User: What surface does this antibody Fv cover on its target, a phage head closure protein from Liquorilactobacillus?

Target: MATKYTPSQMAKTADFGSVKSVQNKFSKAYIPTFVKQFTLHYAPVKRTLTQTIMLAETTLADSKIIAVRHNPKLEESMKVQIGKDTYSIEDISIDETNEYITYDFVTISKVKKGGA

Starting Fv: VH: EVQLQESGPSLVKPSQTLSLTCSVTGDSVTSDNWSWIRKFPGNKLEYMGYILSSGKTGYHPSLKSRISITRDTSKNQYYLQLNSVTTEDTATYYCARKDLDYWGQGTSVTVSS VL: DIVLTQSPATLSVTPGDSVSLSCRASQSVFDYFHWYQQKSHESPRLLIKYADLRESGIPSRFSGSGSGTDFTLSINSVETEDFGMYFCQQSETERPTFGGGTKLEIK

Folding the sequences together gives this model.
């Protein structure tokens, strides 16, 4: 079944980019810093109960899925920042439906600070 | 290499139907998505509509009552029909792949009595 | 519909000059934004897709930047074959729209 999102359903934004070591001007220490490349609107994608149960005992139990318009710049090596939280991309699933507007489904997991 | 070429009449009388053909080589008309665009005198471009590989179509709202985009898989062609034309439909018409990465040469159409 | 406003309408330069062409959208199109070149008696040619991705076969002197509502096409050291019309286009919606164009002409 084809998935279609309205502009209002995709009101939230997410920043896509990378994390780079940037020297702090005052302490001279290198600090992991998110460097944005672009911003996309997204909609949260709700998992079914069956999908949630299947993932409960995996490393993806706390992951979530966001939908964005298809964008060839997306790469699994990127990080995603939503608000103050940084996420790693676990998977990018391309919408193979034959619609005019298609979406990429991005599975993301929160990056734990300090334990990196 | 994908190539597109428009063909059809260069002069159409008001109230008649404008019919144009786009011949596609280097790609299958049924395996990709295709568009019609027109450029009015004065360099204004208008996206008219599309036909997807599934056969599904979509049209500019101002044209929806008059436009039809169809295809013929045996000839590897797709078509534009624009009914009830007026002089305001005078333009250069282009066929293009949906992502607008490949364009035909364009065909000039004048609507005049 | 999303209105794209290009400026300047005409840009007169000498070959070797570096120039920037501007396009502003009436609402955010994020990076669903593209640049085209059209020379006299030719069809449009895609130059830059998704704001900053150069299409295959396009010289490296062309580059794009911007996101959201403000976009720039830059040409580093204009060559004689670069003169012509430049159009911006958004694909954020199912109703793509084009800018009115910038004419790049020899001074």
């Amino acid at each position: 079944m084809a998935t279609k999102y309205t502009p209002s359903q995709m009101a939230k934004t997410a920043d896509f980019g990378s994390v780079k070591s940037v020297q702090n001007k005052f302490s001279k220490a290198y600090i992991p810093t998110f460097v944005k490349q672009f911003t996309l609107h997204y909609a949260p994608v709700k998992r079914t109960l069956t999908q949630t149960i299947m993932l409960a005992e995996t490393t993806l139990a706390d992951s979530k899925i966001i939908a964005v318009r298809h964008n060839p710049k997306l790469e699994e090596s990127m990080k995603v920042q939503i608000g103050k939280d940084t996420y790693s991309i676990e998977d990018i699933s391309i919408d193979e439906t034959n619609e005019y507007i298609t979406y990429d489904f991005v599975t993301i997991s929160k990056v734990k600070k300090g334990g990196a | 290499e994908v190539q597109l070429q428009e063909s059809g009449p260069s002069l159409v009388k008001p109230s008649q139907t404008l019919s144009l053909t786009c011949s596609v080589t280097g790609d299958s008309v049924t395996s990709d998505n295709w568009s019609w665009i027109r450029k009015f005198p004065g360099n204004k471009l208008e996206y008219m509509g599309y036909i997807l590989s599934s056969g599904k179509t979509g049209y500019h709202p101002s044209l929806k009552s008059r436009i039809s985009i169809t295809r013929d898989t045996s000839k590897n062609q797709y078509y534009l029909q624009l009914n009830s034309v007026t002089t305001e439909d005078t333009a250069t018409y282009y066929c293009a792949r949906k992502d607008l990465d490949y364009w035909g040469q364009g065909t000039s159409v004048t609507v005049s009595s | 519909d999303i209105v794209l406003t290009q400026s300047p309408a005409t840009l007169s330069v000498t070959p070797g000059d570096s120039v920037s062409l501007s396009c502003r959208a009436s609402q955010s199109v994020f990076d669903y934004f593209h640049w085209y070149q059209q020379k006299s008696h030719e069809s449009p040619r895609l130059l830059i897709k998704y704001a900053d991705l150069r299409e295959s076969g396009i010289p490296s002197r062309f580059s794009g930047s911007g996101s959201g509502t403000d976009f720039t096409l830059s040409i580093n050291s204009v060559e004689t074959e670069d003169f012509g019309m430049y159009f911006c286009q958004q694909s954020e919606t199912e109703r793509p729209t084009f800018g009115g164009g910038t004419k790049l002409e020899i001074k």

Reply: The heavy chain covers the target's loop from Asn98 to Ile101. The light chain shares that loop and reaches Lys4, the strand around His41, and Arg69 through Lys73. Numbering is sequential along each chain. All structures and binding changes here are computed, not measured.

User: What happens with tyrosine in place of light-chain Phe30, phenylalanine in place of light-chain Asp31 and serine in place of light-chain Glu94?

Reply: Predicted binding is greatly reduced, and no reliable pose emerges. In the parent sequence, Phe30 rests on target His41, while Asp31 and Glu94 pair with target Lys73 and Lys4. Losing both salt bridges may matter, but the substitutions cannot be separated.

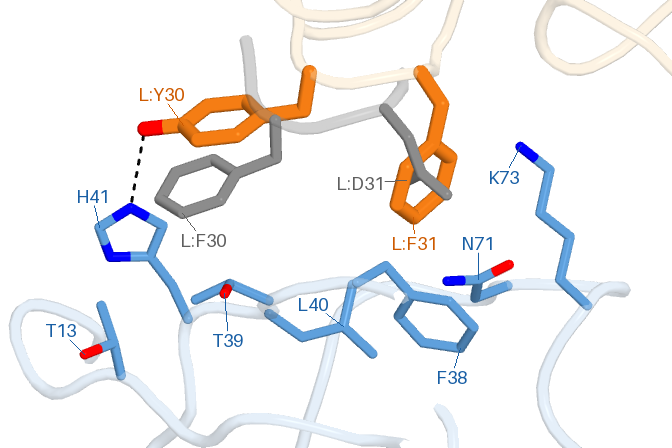
Light-chain positions 30 and 31 near target His41, Asn71 and Lys73, with old side chains gray, new ones orange and the target blue. These views use one predicted model apiece and draw its polar contacts as dashes; the text counts only contacts that most of the models share.

User: And isoleucine in place of light-chain Tyr50?

Reply: This is expected to reduce affinity. Isoleucine keeps tyrosine's contact with target Pro72 and backbone hydrogen bond to Lys73, and adds packing on Lys73. A flat ring perhaps fits proline better than a branched side chain.

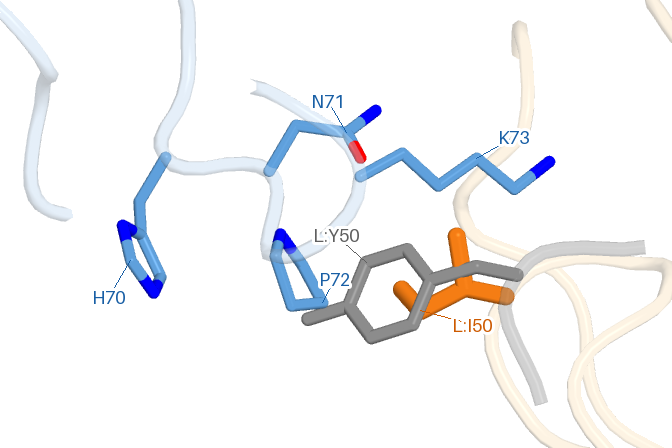
Isoleucine at light-chain 50 beside target Pro72 and Lys73.

User: What about tyrosine in place of heavy-chain Leu52?

Reply: Predicted binding is reduced. Like leucine, tyrosine lies against target Asn98, Glu99 and Tyr100, and it adds hydrogen bonds to the backbone of the latter two. These contacts do not explain the loss.

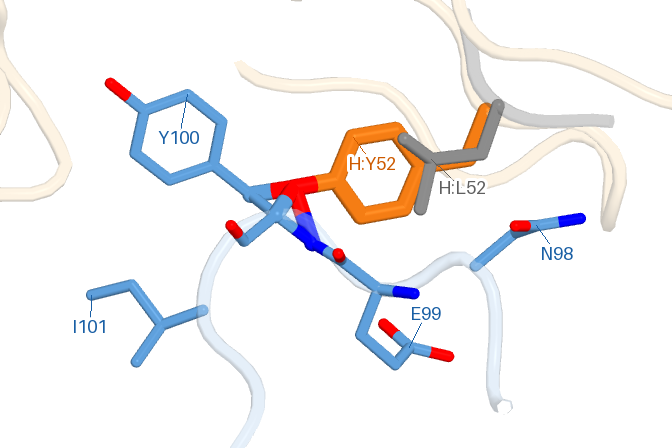
Tyrosine at heavy-chain 52 with target Asn98 through Ile101.

User: Arginine in place of heavy-chain Asp32?

Reply: Predicted binding is essentially unchanged. Neither residue at this CDR-H1 position steadily contacts the target, which probably explains why reversing the charge matters little.

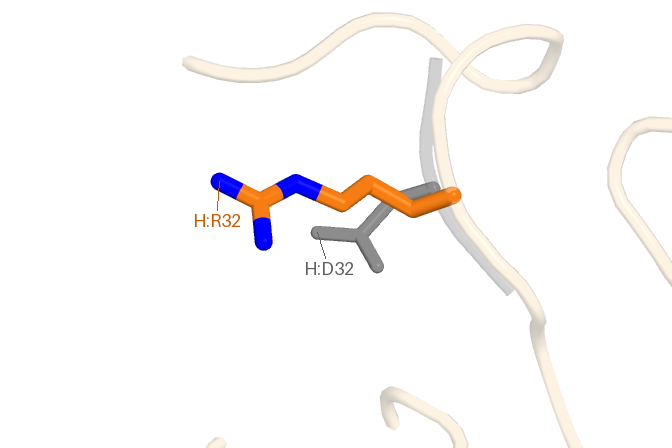
Arginine at heavy-chain 32, with no target residue close enough to draw.

User: How about valine in place of heavy-chain Tyr50, lysine in place of heavy-chain Leu52 and threonine in place of light-chain Phe30?

Reply: A large drop in affinity is expected, and the pose becomes uncertain. The original residues all provide packing, the heavy-chain pair on target Tyr100 and Phe30 on target His41. Smaller or charged replacements may strip too much of it.

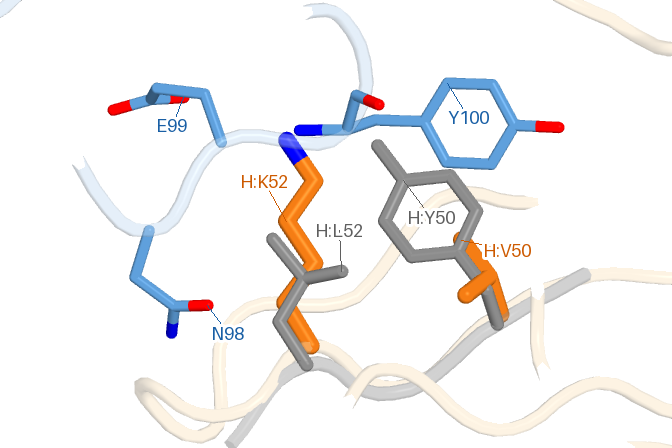
Valine and lysine at heavy-chain 50 and 52, overlaid on the parent pose near target Asn98 through Tyr100.

User: Threonine in place of heavy-chain Asp32, with tyrosine in place of light-chain Phe30?

Reply: This variant leaves predicted binding about unchanged. Threonine only grazes target Asn98, and tyrosine sits on target His41 as phenylalanine does.

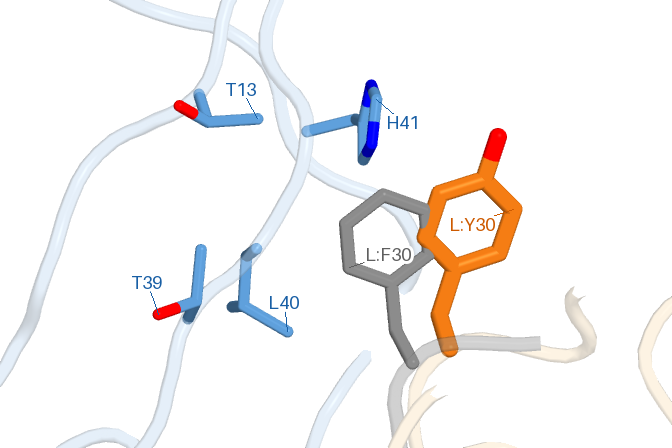
Tyrosine at light-chain 30 with target Thr13, Thr39, Leu40 and His41.

User: What does arginine in place of light-chain Glu94 do?

Reply: It is expected to reduce affinity sharply, leaving no dependable pose. The CDR-L3 glutamate pairs with target Lys4 and lies against Tyr100 and Ile101. Arginine would bring a positive charge near that lysine, so repulsion is a plausible cause.

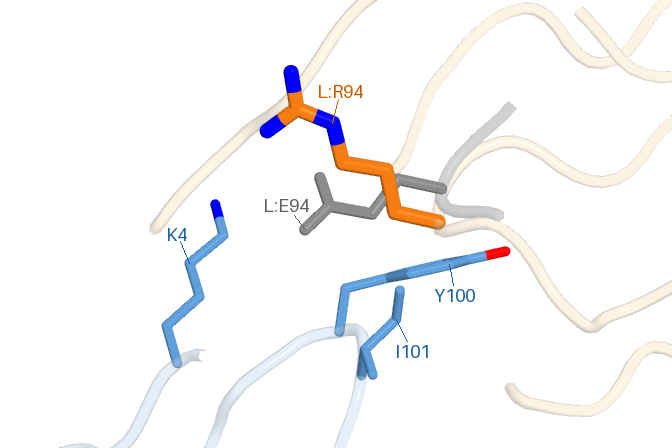
Arginine at light-chain 94, overlaid on the parent pose near target Lys4, Tyr100 and Ile101.

User: And methionine in place of light-chain Ser91, isoleucine in place of light-chain Thr93 and tyrosine in place of light-chain Pro96?

Reply: Predicted binding is much reduced, with no trustworthy pose. Ser91 makes a backbone hydrogen bond to target Arg69, while the other two merely brush target Tyr100. Added bulk and the loss of a rigid proline might reshape CDR-L3.

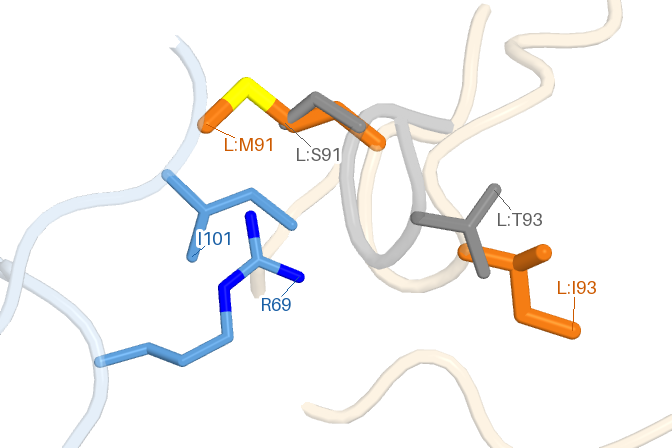
Methionine and isoleucine at light-chain 91 and 93 near target Arg69 and Ile101.

User: Isoleucine in place of heavy-chain Lys98, tyrosine in place of light-chain Asp52 and tyrosine in place of light-chain Pro96?

Reply: Together they are expected to reduce affinity. The antibody adopts a different pose, with the new residues meeting target Lys12, Leu49, Thr50 and Ile53. Gone are Lys98's hydrogen bond to the backbone of target Tyr100 and Asp52's salt bridge to target Lys73, which may help hold the original pose.

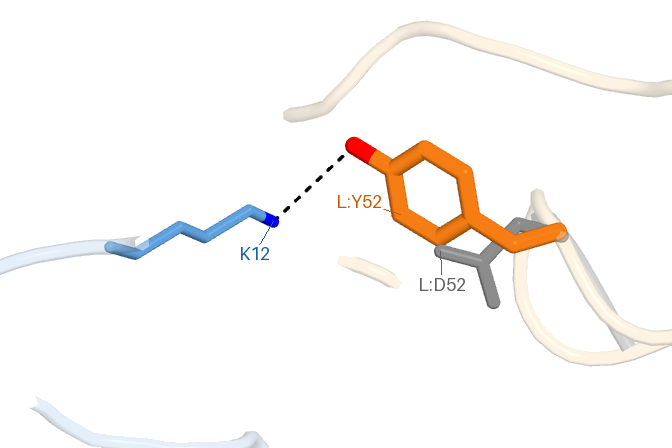
Tyrosine at light-chain 52 near target Lys12, with the parent overlaid.

User: What about arginine in place of light-chain Ser91?

Reply: Predicted binding stays roughly unchanged. The hydrogen bond to target Arg69 survives, presumably because it uses the antibody's backbone. Light-chain Pro96 also settles against target Tyr100, without evident benefit.

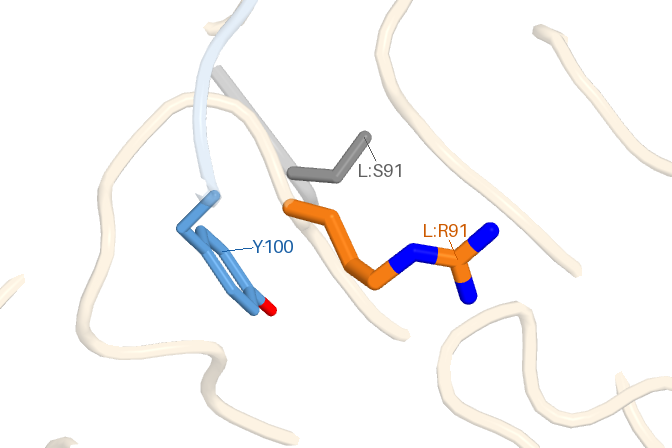
Arginine at light-chain 91 with target Tyr100.

User: Glutamate in place of heavy-chain Leu52, with aspartate in place of light-chain Glu92?

Reply: Predicted binding is improved, and this variant becomes the parent sequence. Glu52 retains packing on target Glu99 and Tyr100 and hydrogen-bonds to the Tyr100 backbone, despite Glu99's like charge nearby. The shorter Asp92 trades a salt bridge with target Arg69 for a hydrogen bond to His41, keeping its backbone bond to Arg69.

Neighbors shift too. Heavy-chain Asn33 now bonds to the backbone of target Asn98 and Glu99, and heavy-chain Tyr47 meets target Tyr100. Heavy-chain Lys56 loses its salt bridge and heavy-chain Lys98 its hydrogen bond. The rearranged network may explain the gain, but neither substitution can be credited alone.

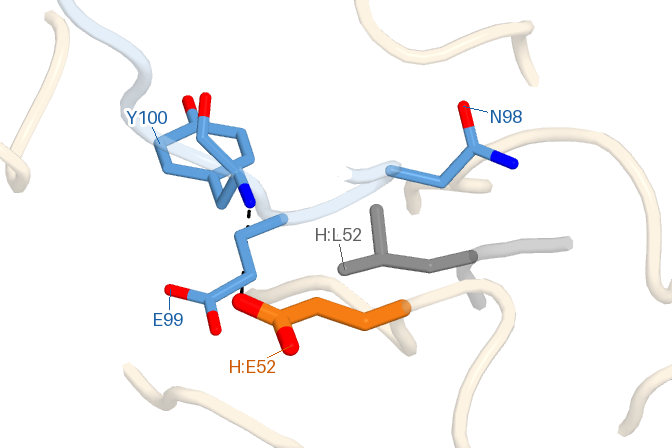
Glutamate at heavy-chain 52 with target Asn98, Glu99 and Tyr100.

User: Lysine in place of light-chain Tyr50?

Reply: Predicted binding is greatly reduced, and the antibody has no clear placement. Tyrosine covers target Asn71 and Pro72. Lysine, like isoleucine, lacks the ring, and its charge may also repel target Lys73.

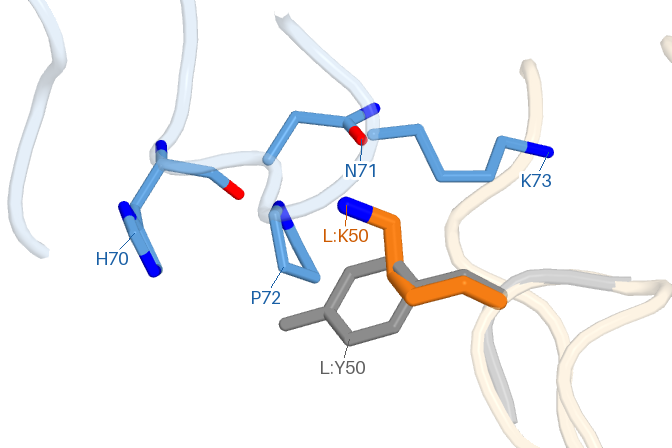
Lysine at light-chain 50, overlaid on the parent pose near target His70 through Lys73.

User: What about tyrosine in place of heavy-chain Asn33, leucine in place of heavy-chain Tyr50 and tryptophan in place of light-chain Tyr50?

Reply: The combination is expected to reduce affinity substantially and gives no reliable pose. It removes the asparagine that bonds to the target's loop backbone and alters the rings on target Tyr100 and Pro72. Any of these could be responsible.

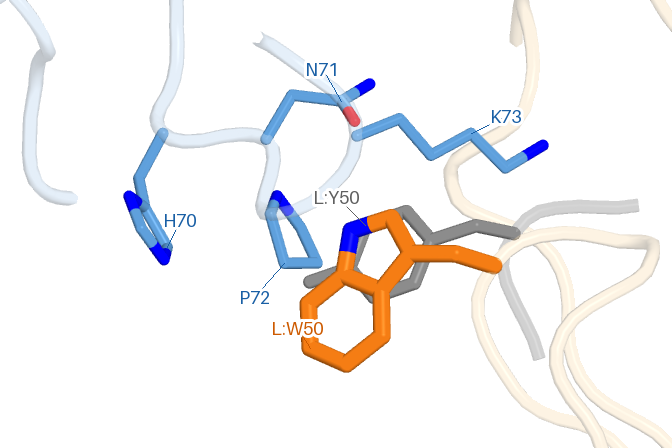
Tryptophan at light-chain 50 near target His70 through Lys73.

User: And tyrosine in place of light-chain Phe30 on its own?

Reply: This is expected to enhance affinity, and it joins the parent sequence. Both rings lie against target Thr13, Thr39, Leu40 and His41, so the contacts leave the gain unexplained, though a hydroxyl may suit this partly polar patch. The earlier neutral result involves a different parent and a second substitution, so context may matter.

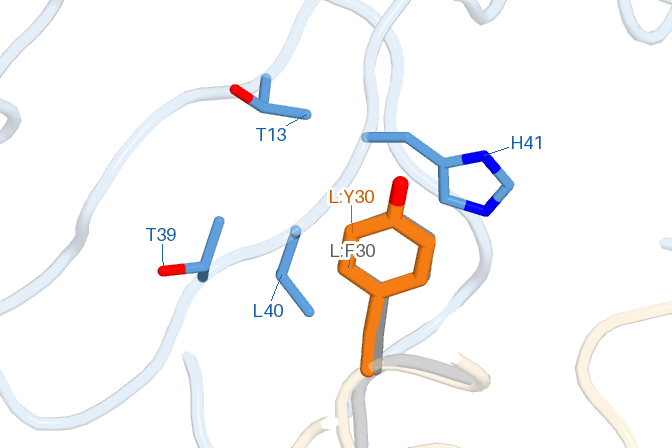
Tyrosine at light-chain 30 beside target Thr13 and Thr39 through His41.

User: Threonine in place of heavy-chain Asp32, phenylalanine in place of light-chain Glu94 and histidine in place of light-chain Arg95?

Reply: Predicted binding is improved, and all three enter the parent sequence. Phe94 gives up the salt bridge to target Lys4 but packs against Met1, Thr3, Tyr100 and Ile101, with a backbone hydrogen bond to Tyr100. His95 reaches target Met1, where arginine has no steady contact, and Thr32 stays off the target. The broader packing plausibly outweighs the lost bridge and some lost heavy-chain contacts with target Asn98 and Tyr100, though no substitution is isolated.

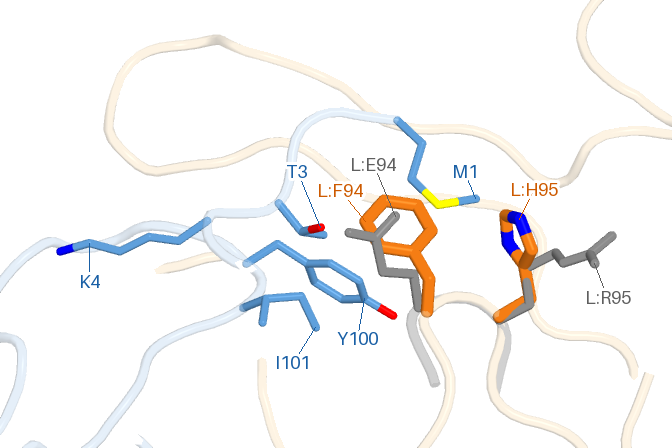
Phenylalanine and histidine at light-chain 94 and 95 with target Met1, Thr3, Lys4, Tyr100 and Ile101.

User: Tyrosine in place of heavy-chain Lys98, glutamate in place of light-chain Tyr32 and phenylalanine in place of light-chain Pro96?

Reply: Predicted binding is reduced by a wide margin, and the pose is unresolved. Tyr32 lies against target Leu40, Arg69 and Asn71 and bonds to the Arg69 backbone, whereas the other two hardly reach the target. Losing that ring is a likely contributor, though the new bulky residues could also interfere.

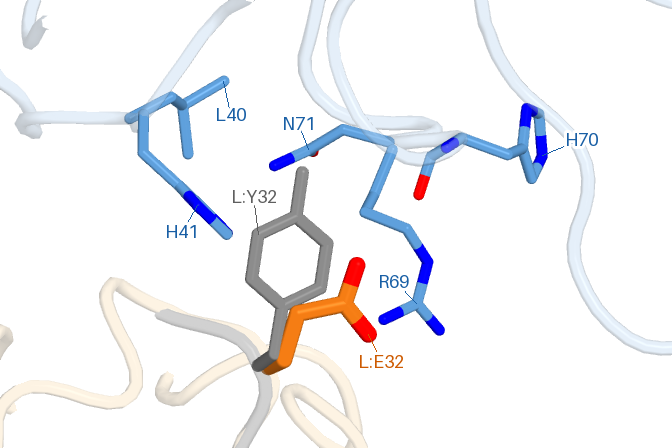
Glutamate at light-chain 32, overlaid on the parent pose near target Leu40, His41 and Arg69 through Asn71.

User: Which design is best overall, and what does this target want?

Reply: The best carries heavy-chain Thr32 and Glu52 with light-chain Tyr30, Asp92, Phe94 and His95. Its predicted binding is greatly improved over the start, with a confidently modelled interface.

Final Fv: VH: EVQLQESGPSLVKPSQTLSLTCSVTGDSVTSTNWSWIRKFPGNKLEYMGYIESSGKTGYHPSLKSRISITRDTSKNQYYLQLNSVTTEDTATYYCARKDLDYWGQGTSVTVSS VL: DIVLTQSPATLSVTPGDSVSLSCRASQSVYDYFHWYQQKSHESPRLLIKYADLRESGIPSRFSGSGSGTDFTLSINSVETEDFGMYFCQQSDTFHPTFGGGTKLEIK

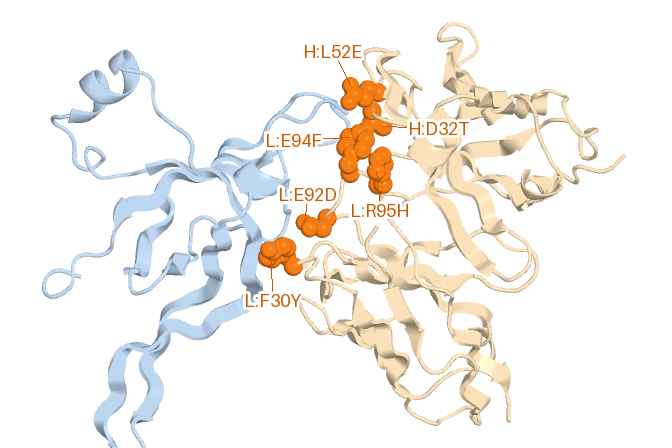
The final complex, with the target pale blue, the antibody pale orange and substituted side chains as orange spheres.

The predictions favor aromatic packing supported by polar contacts. In the light chain, that means Tyr30 on the target's His41 strand, Tyr32 by target Arg69, Tyr50 on target Pro72, and Phe94 between the target's N-terminus and Tyr100. Light-chain Asp31 and Asp52 pair with target Lys73, and light-chain Asp92 bonds to target His41. In the heavy chain, Tyr47 and Tyr50 meet target Tyr100, while Asn33 and Glu52 bond to that loop's backbone. Many of these preferences rest on contacts or combined substitutions.

Heavy-chain 32 and light-chain 91 appear tolerant. The predictions disfavor arginine at light-chain 94, isoleucine or lysine at light-chain 50, and tyrosine at heavy-chain 52. Aromatic replacements for light-chain Pro96 also warrant caution, although they appear only alongside other substitutions.